# Tuning a minibinder against V-type ATP synthase subunit F

The target is V-type ATP synthase subunit F from the TACK group of archaea: MVNYMKIVAMGSQDFVAGLKLAGVSEGYVVHDPQDADAKLSTLIKRTDVTLILIEERYAIEISNFYDKYLKLKQPIVAIIPTGRVKEGVRDYMSELIKRTIGVEVVVK

The starting design is a 72-residue minibinder: SKPMTPAYLKKLAKPFKKIVKKAKKVLKEKAKELAEGGDKDAVVAKAKAKLVKELKEPSAAFEKVLLDHDNQ

Backbone model:
């Protein structure tokens, strides 16, 4: 069976449109964390999705994001910074990512 | 909110192409290491660390494009 290497983008309209222009095969425009969480919970069950790129501001707004998504071995969920969050919130997200992979993350 | 013009989308696509290229490379390496009998947990942890490292610079580049557009 061929292992699929599909990358999916999730975020605001410009984030998704830009990544699709860059060659991402699927994009999901979301407008609130409830919508993002629902779509993520479906996407993580797909065997053809290897990587999900999610815009930072939606990742921070989903309860239990680490336990639900960041700690997964398949698919890998990666947070993409956009600078659309408050300063203190970005430090929190950097620490959360560091806990996931055991590596010091330099956000700033 | 600012309109999504073709010029803006072109500016976004450049750093995003770097993100996609680097991400695909990491995923191909992960697949190869698993096929060669690598420990699944170790291979995935390595891939996650590489994604954070390799996507750092191109993510900063597109963040600048987004912020410049939002502030126009």
């Amino acid at each position: 069976m061929v292992n699929y290497m599909k990358i999916v983008a999730m975020g605001s309209q410009d984030f998704v449109a830009g990544l699709k222009l860059a060659g991402v095969s699927e994009g999901y425009v979301v407008h609130d964390p409830q919508d993002a969480d629902a779509k993520l919970s479906t996407l993580i069950k797909r065997t053809d999705v290897t990587l999900i790129l999610i815009e930072e501001r939606y990742a921070i707004e989903i309860s239990n994001f680490y336990d639900k998504y960041l700690k997964l071995k398949q698919p890998i969920v990666a947070i993409i910074p956009t600078g659309r969050v408050k300063e203190g919130v970005r430090d929190y997200m950097s620490e959360l990512i560091k806990r996931t992979i055991g590596v010091e993350v330099v956000v700033k | 909110s600012k309109p999504m013009t073709p010029a803006y989308l072109k500016k976004l696509a450049k750093p995003f192409k770097k993100i996609v290229k680097k991400a695909k490379k990491v995923l191909k390496e992960k697949a190869k290491e698993l096929a060669e009998g690598g420990d699944k947990d170790a291979v995935v942890a390595k891939a996650k660390a590489k994604l954070v490292k390799e996507l750092k610079e191109p993510s900063a580049a597109f963040e600048k494009v987004l912020l410049d557009h939002d502030n126009q």

The site is largely hydrophobic, with some charged residues. Binder helix 1 lies along the target helix spanning Asp14 to Ala22 and reaches target strand residues Ile7 and Leu51. Binder helix 2 meets target Lys73, Ile76, Ile101 and the loop from Pro81 to Arg84.

All structures and binding effects here come from computation, not experiment. Each variant mutates the parent, meaning the best binder so far, and is compared with it.

## 1. Lys24His/Ala31Phe

Does Lys24His/Ala31Phe improve binding to the target?

Prediction: No, it is roughly neutral. Binder Lys24 only grazes target Met5, Ile7 and Gly23, whereas histidine rests against Ile7. Binder Phe31 reaches target Tyr4, where alanine had no lasting partner. The added contact brings no clear benefit, and the parent stays.

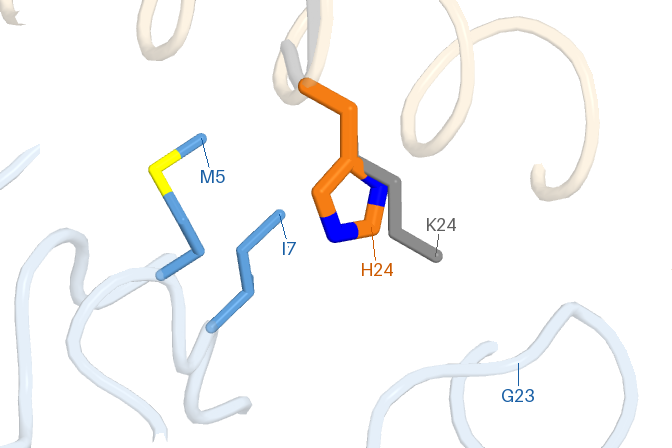
Lys24His, with the old side chain in gray, the new one in orange, and target Met5, Ile7 and Gly23 in blue. In every panel, a dashed line is a polar contact in that particular model; the text counts only contacts that most of the models share.

## 2. Leu9His/Glu63Met

How does Leu9His/Glu63Met rate as a modification?

Prediction: Neutral, most likely. Binder His9 meets target Leu21 as leucine did. Binder Met63 keeps glutamate's contact with target Thr82 and Gly83 but, being uncharged, loses the salt bridge to target Arg90. That bridge seems dispensable, though neither mutation is kept.

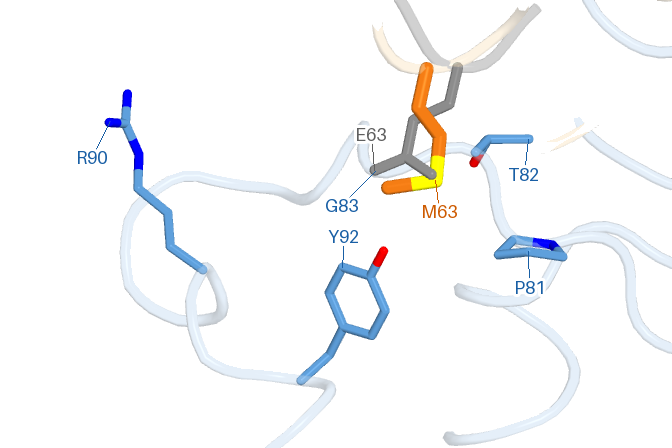
Glu63Met beside target Thr82, Gly83 and Arg90.

## 3. Phe62Tyr/Asp70Glu

Is Phe62Tyr/Asp70Glu a gain-of-affinity change?

Prediction: Yes, modelled affinity improves. Binder Phe62 lies against target Ile80 and Thr82; tyrosine lies against target Phe15 and Thr82 and hydrogen-bonds to target Glu55. Binder Asp70 hardly reaches target Arg84, while glutamate, one methylene longer, forms a salt bridge with it. Either mutation could account for the gain, and both enter the new parent.

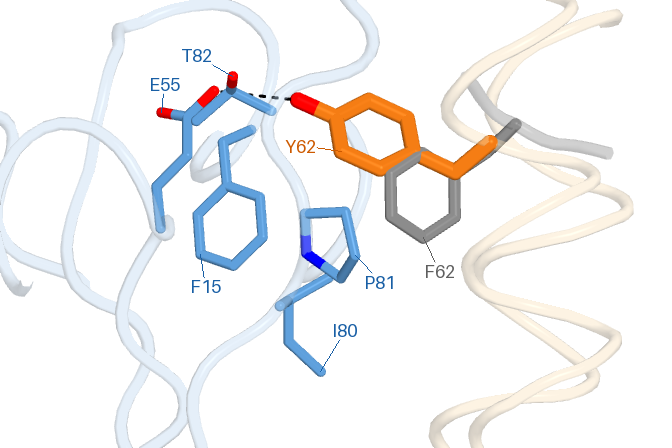
Phe62Tyr among target Phe15, Glu55, Ile80 and Thr82.

## 4. Phe16Tyr/Ala47Ile

Would Phe16Tyr/Ala47Ile make a stronger or a weaker candidate?

Prediction: Much weaker, it seems, so the parent stands. Binder Tyr16 covers target Phe15, Gly18 and Leu19 as phenylalanine did, and binder Ile47 firms up a faint contact with target Ile76. However, binder Tyr62 loses its hold on target Phe15 and Glu55. Extra bulk at either mutated position may disturb how the helices sit.

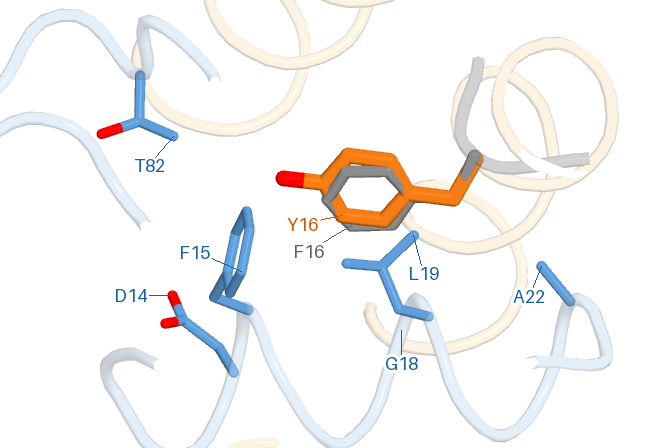
Phe16Tyr facing target Phe15, Gly18 and Leu19.

## 5. Tyr8Arg/Leu66Phe

Is Tyr8Arg/Leu66Phe neutral as far as binding goes?

Prediction: No, it is strongly detrimental and is dropped. Binder Tyr8 leans on target Asp14 and hydrogen-bonds to it, but arginine finds no stable partner despite its complementary charge. Binder Phe66 presses on target Thr82 and Arg84, where leucine only brushed Asp14 and Thr82. Binder Tyr62 also loses its bond to target Glu55. The damage could stem from either mutation.

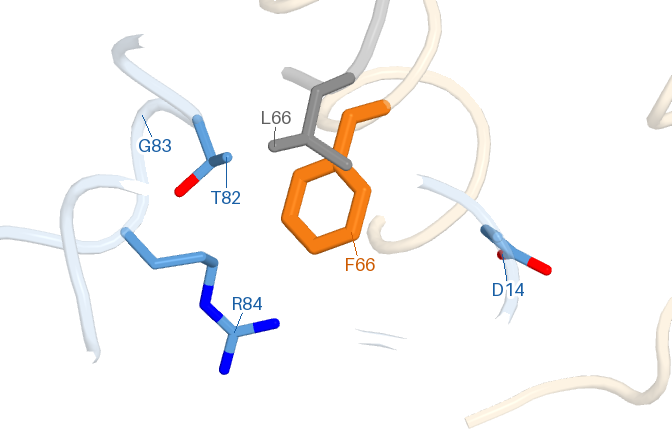
Leu66Phe near target Asp14, Thr82 and Arg84.

## 6. Leu12Phe/Ala47Glu

Does Leu12Phe/Ala47Glu improve binding?

Prediction: No, it makes computed binding far worse, and the parent stays. Binder residue 12 skims target Asp14 in both forms. Binder Glu47 loses alanine's slight contact with target Ile76, and binder Tyr62 leaves target Thr82. A charge near hydrophobic Ile76 may be costly, as may the larger ring, but the contacts do not settle it.

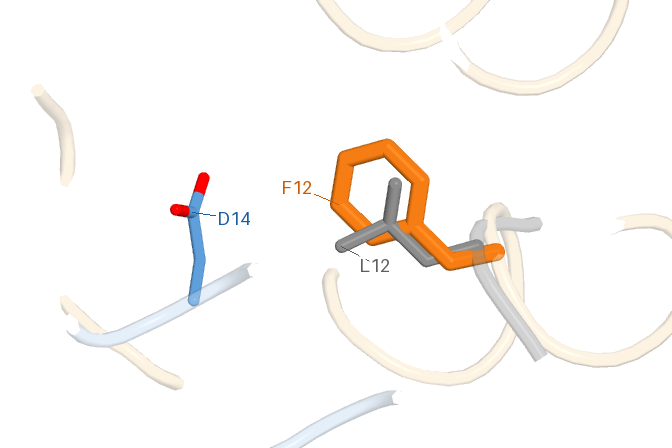
Leu12Phe next to target Asp14.

## 7. Val20Ile/Ala47Phe

How should Val20Ile/Ala47Phe be rated for binding?

Prediction: Harmful, most likely, so it is set aside. Binder residue 20 shifts from target Ala22 to Leu19 and Val24, while binder Phe47 makes no lasting target contact. Isoleucine, glutamate and phenylalanine at position 47 all accompany losses. This suggests a need for a small residue, although each comes with another mutation.

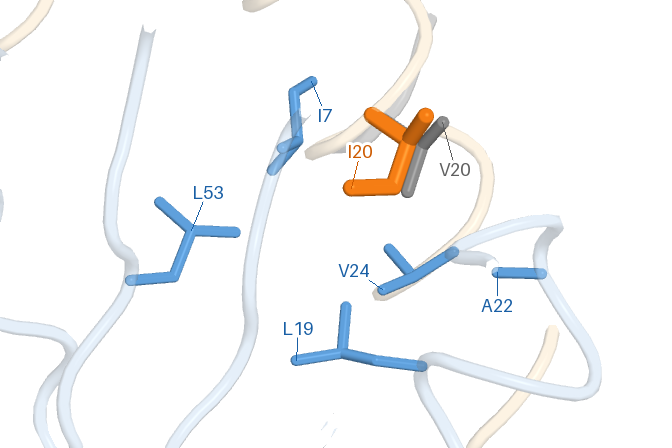
Val20Ile among target Leu19, Ala22 and Val24.

## 8. Lys24Tyr/Ala31Leu

Does Lys24Tyr/Ala31Leu bring a gain in affinity?

Prediction: No, expected affinity is about the same. Binder Tyr24 sits more firmly on target Ile7 than lysine does, and binder Leu31 just reaches target Met5. The salt bridge from binder Glu70 to target Arg84 disappears, so small gains and losses may cancel. The parent is retained.

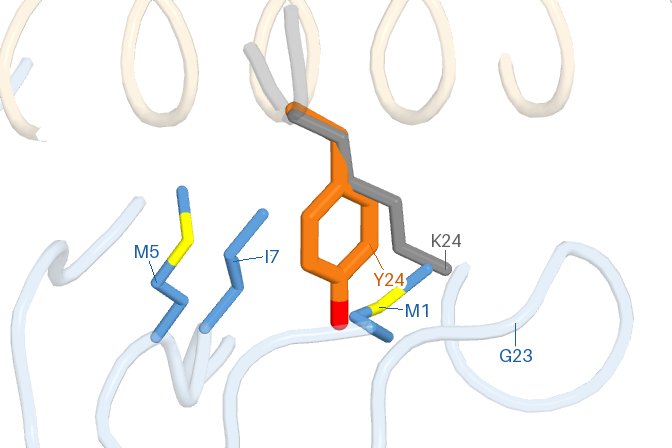
Lys24Tyr beside target Met5, Ile7 and Gly23.

## 9. Met4Leu/Lys28Ala

Would the Met4Leu/Lys28Ala variant bind more strongly or more weakly?

Prediction: Neither; it seems equivalent. Binder Leu4 takes over methionine's contact with target Gln13 and Asp14. Shortening binder Lys28 removes most of its contact with target Met5, apparently at little cost. Neither mutation is carried forward.

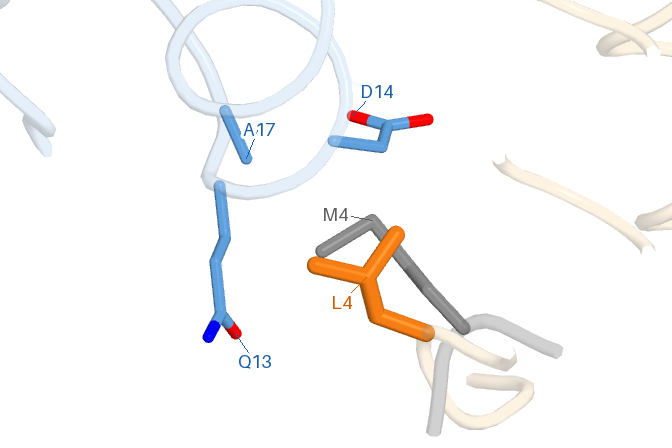
Met4Leu near target Gln13, Asp14 and Ala17.

## 10. Lys24Gln/Leu27Ile

Is Lys24Gln/Leu27Ile a neutral change?

Prediction: Yes, neutral, and the parent stays. Binder Gln24 remains peripheral, like lysine. Binder Ile27 occupies the same patch as leucine, formed by target Met5, Ile7, Thr50 and Leu51. This mostly nonpolar surface appears to accept either branched shape.

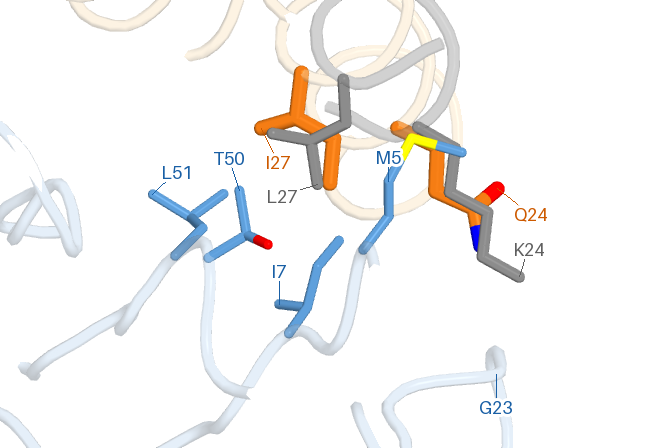
Leu27Ile and Lys24Gln with target Met5, Ile7, Gly23, Thr50 and Leu51.

## 11. Lys2Ser/Tyr62Phe

Does Lys2Ser/Tyr62Phe improve binding to the target?

Prediction: No, it makes little difference, and the parent keeps its tyrosine. Binder residue 2 has no regular target partner in either form. Binder Phe62 still meets target Phe15 and Thr82 but lacks the hydroxyl to bond with Glu55. That bond therefore looks unnecessary. Asp70Glu may explain more of variant 3's gain, although variant 8 loses its salt bridge without a net penalty.

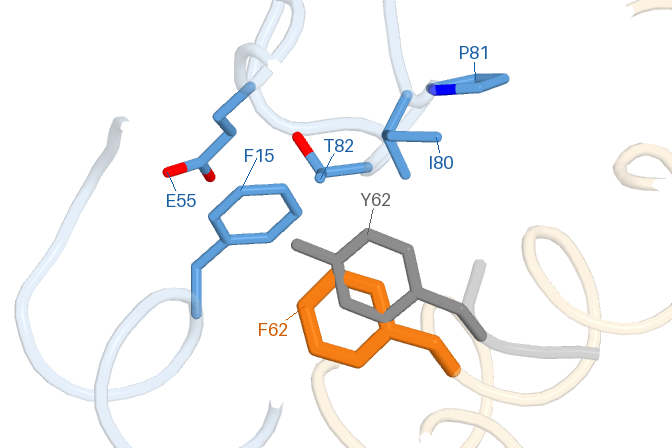
Tyr62Phe among target Phe15, Glu55 and Thr82.

## 12. Leu9Phe/Lys24Arg

How does Leu9Phe/Lys24Arg rate for binding?

Prediction: Most likely neutral. Binder Phe9 extends leucine's contact with target Leu21 to Ala17 and Gly18. Binder Arg24 hydrogen-bonds to the backbone of target Gly23, which lysine only grazed. Such a bond competes with water and may yield little overall. The parent is unchanged.

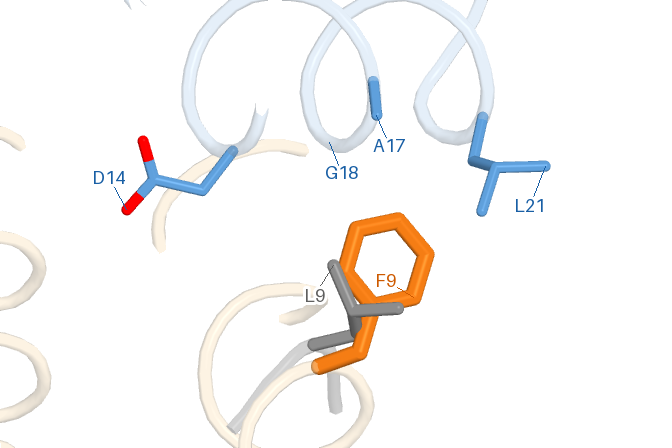
Leu9Phe facing target Ala17, Gly18 and Leu21.

## 13. Lys17Ile/Lys24Asn

Is Lys17Ile/Lys24Asn a gain-of-affinity change?

Prediction: No, modelled affinity holds level. Binder Ile17 rests on target Ala22 just as lysine did, and binder Asn24 only brushes target Met5 and Ile7. Position 24 seems indifferent to quite varied chemistry. Neither mutation is adopted.

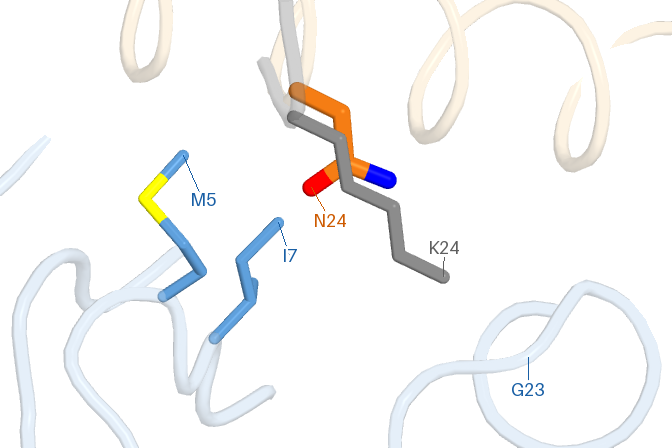
Lys24Asn near target Met5, Ile7 and Gly23.

## 14. Phe16Gly/Lys30Met

Would Phe16Gly/Lys30Met make a stronger or a weaker candidate?

Prediction: Stronger, it seems, and it becomes the parent. Binder Phe16 covered target Phe15, Gly18 and Leu19, whereas glycine makes only glancing contact with target Leu19 and Ala22. Binder Met30 lies against target Ile76 as lysine did, now without a charge.

Nearby, binder Leu9, Leu12 and Ala13 gain contact with target Ala17, Gly18 and Leu21, respectively. Binder Ser59 leaves target Pro81, and binder Tyr62 gives up target Glu55 and Thr82. It now lies on the patch that binder Phe16 vacated, hydrogen-bonding to the backbone of target Phe15 and Leu19.

Glycine usually destabilizes helices, but here removing a ring may allow a closer fit. Methionine may also suit the nonpolar Ile76 better, so the credit cannot be assigned.

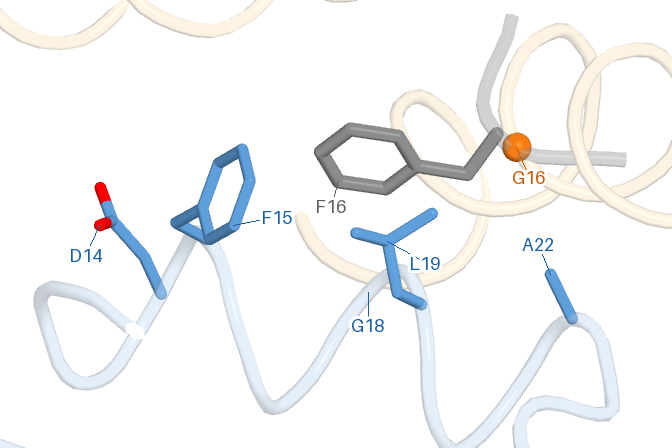
Phe16Gly opposite target Phe15, Gly18, Leu19 and Ala22.

## 15. Met30Phe/Lys40Asn

Is Met30Phe/Lys40Asn neutral for binding?

Prediction: Yes, neutral. Binder Phe30 keeps methionine's contact with target Ile76 and adds Thr50, while binder Asn40 loses a faint contact with target Lys73. Binder Asp41 and Val44 lose packing against target Lys73 and Ile76, respectively, so the ring may simply trade contacts. The parent stays.

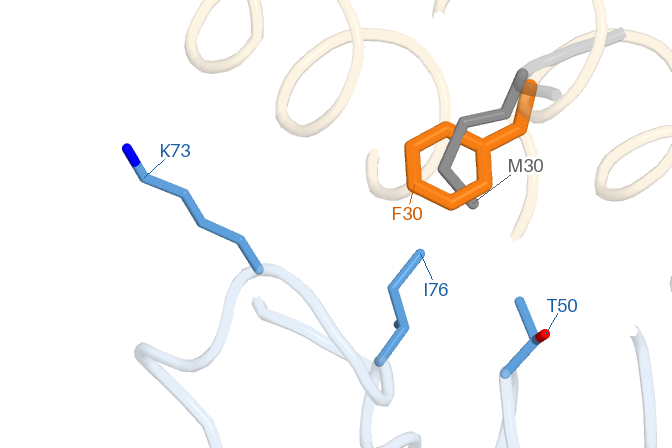
Met30Phe beside target Thr50, Lys73 and Ile76.

## 16. Tyr8Phe/Leu51Ala

Does Tyr8Phe/Leu51Ala improve binding?

Prediction: No, it is about even and is not kept. Binder Phe8 stays against target Asp14 without tyrosine's hydrogen bond. Read alongside variant 5, this hints that the ring matters more than the hydroxyl. Binder Ala51 loses leucine's contact with target Ile76, perhaps offset by binder Val52 reaching target Val105 and binder Glu63 bonding to the backbone of target Gly83.

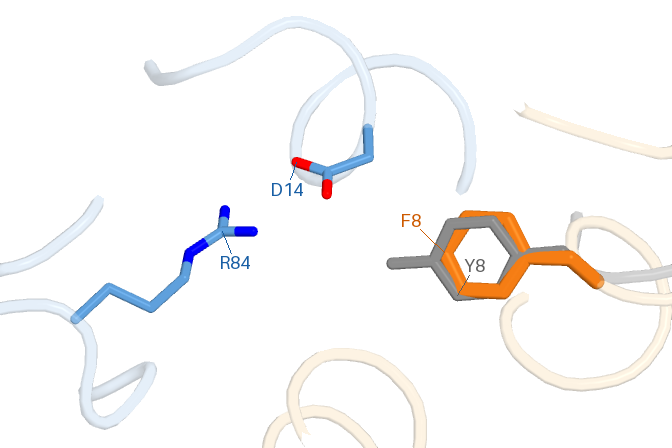
Tyr8Phe with target Asp14 and Arg84.

## 17. Lys17Met/Ile19Gln

How does Lys17Met/Ile19Gln rate as a modification?

Prediction: Neutral, most likely, leaving the parent in place. Binder Met17 meets target Ala22, as lysine and isoleucine do, suggesting that a stretch of hydrocarbon suffices. The polar binder Gln19 loosens isoleucine's contact with target Leu19 at no evident cost.

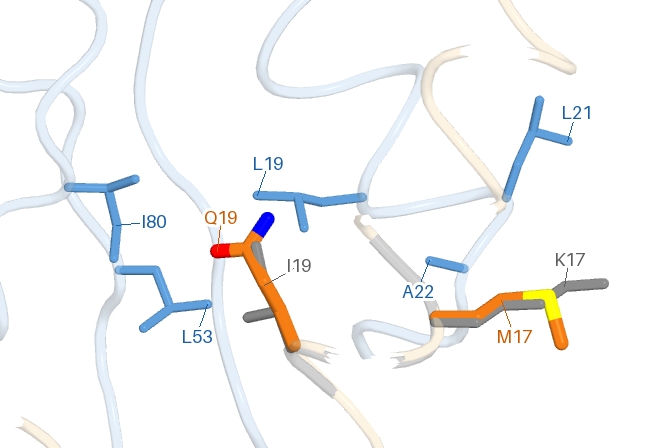
Lys17Met and Ile19Gln near target Leu19, Leu21, Ala22 and Ile80.

## What this target wants

The best design is variant 14, which carries Phe16Gly/Lys30Met/Phe62Tyr/Asp70Glu and is predicted to bind far better than the start.

Its sequence is: SKPMTPAYLKKLAKPGKKIVKKAKKVLKEMAKELAEGGDKDAVVAKAKAKLVKELKEPSAAYEKVLLDHENQ

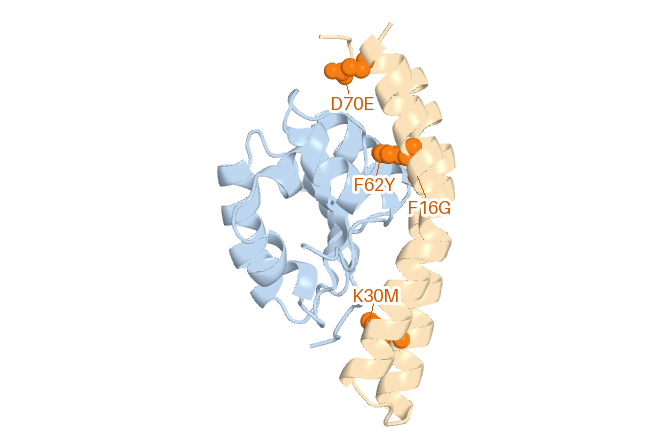
The final complex, with the target in pale blue, the binder in pale orange and the side chains that differ from the start as orange spheres.

Along binder helix 1, the predictions favor an aromatic ring at position 8 against target Asp14, and nonpolar residues at 9, 12, 13 and 20 along the target helix. Leucine or isoleucine at 27 covers the patch around target Ile7. Glycine at 16 is favored together with a hydrophobic residue at 30, which meets target Ile76.

Along binder helix 2, the favored model pairs Asp41 with target Lys73, bonds Lys48 to the backbone of target Leu70 and Leu72, and sets Val52 and Leu55 on target Ile101, though none of these is varied. It also places an aromatic residue at 62 on target Phe15, leucine at 66 against target Phe15 and Thr82, and glutamate at 70 within reach of target Arg84.

The predictions argue against enlarging binder Ala47 and against Tyr8Arg, Leu12Phe, Phe16Tyr, Val20Ile and Leu66Phe, with the caution that each is seen only in a pair. Binder positions 9, 17, 24 and 31 accept varied side chains without benefit. Overall, the predictions seem to favor a close fit of both helices over added bulk.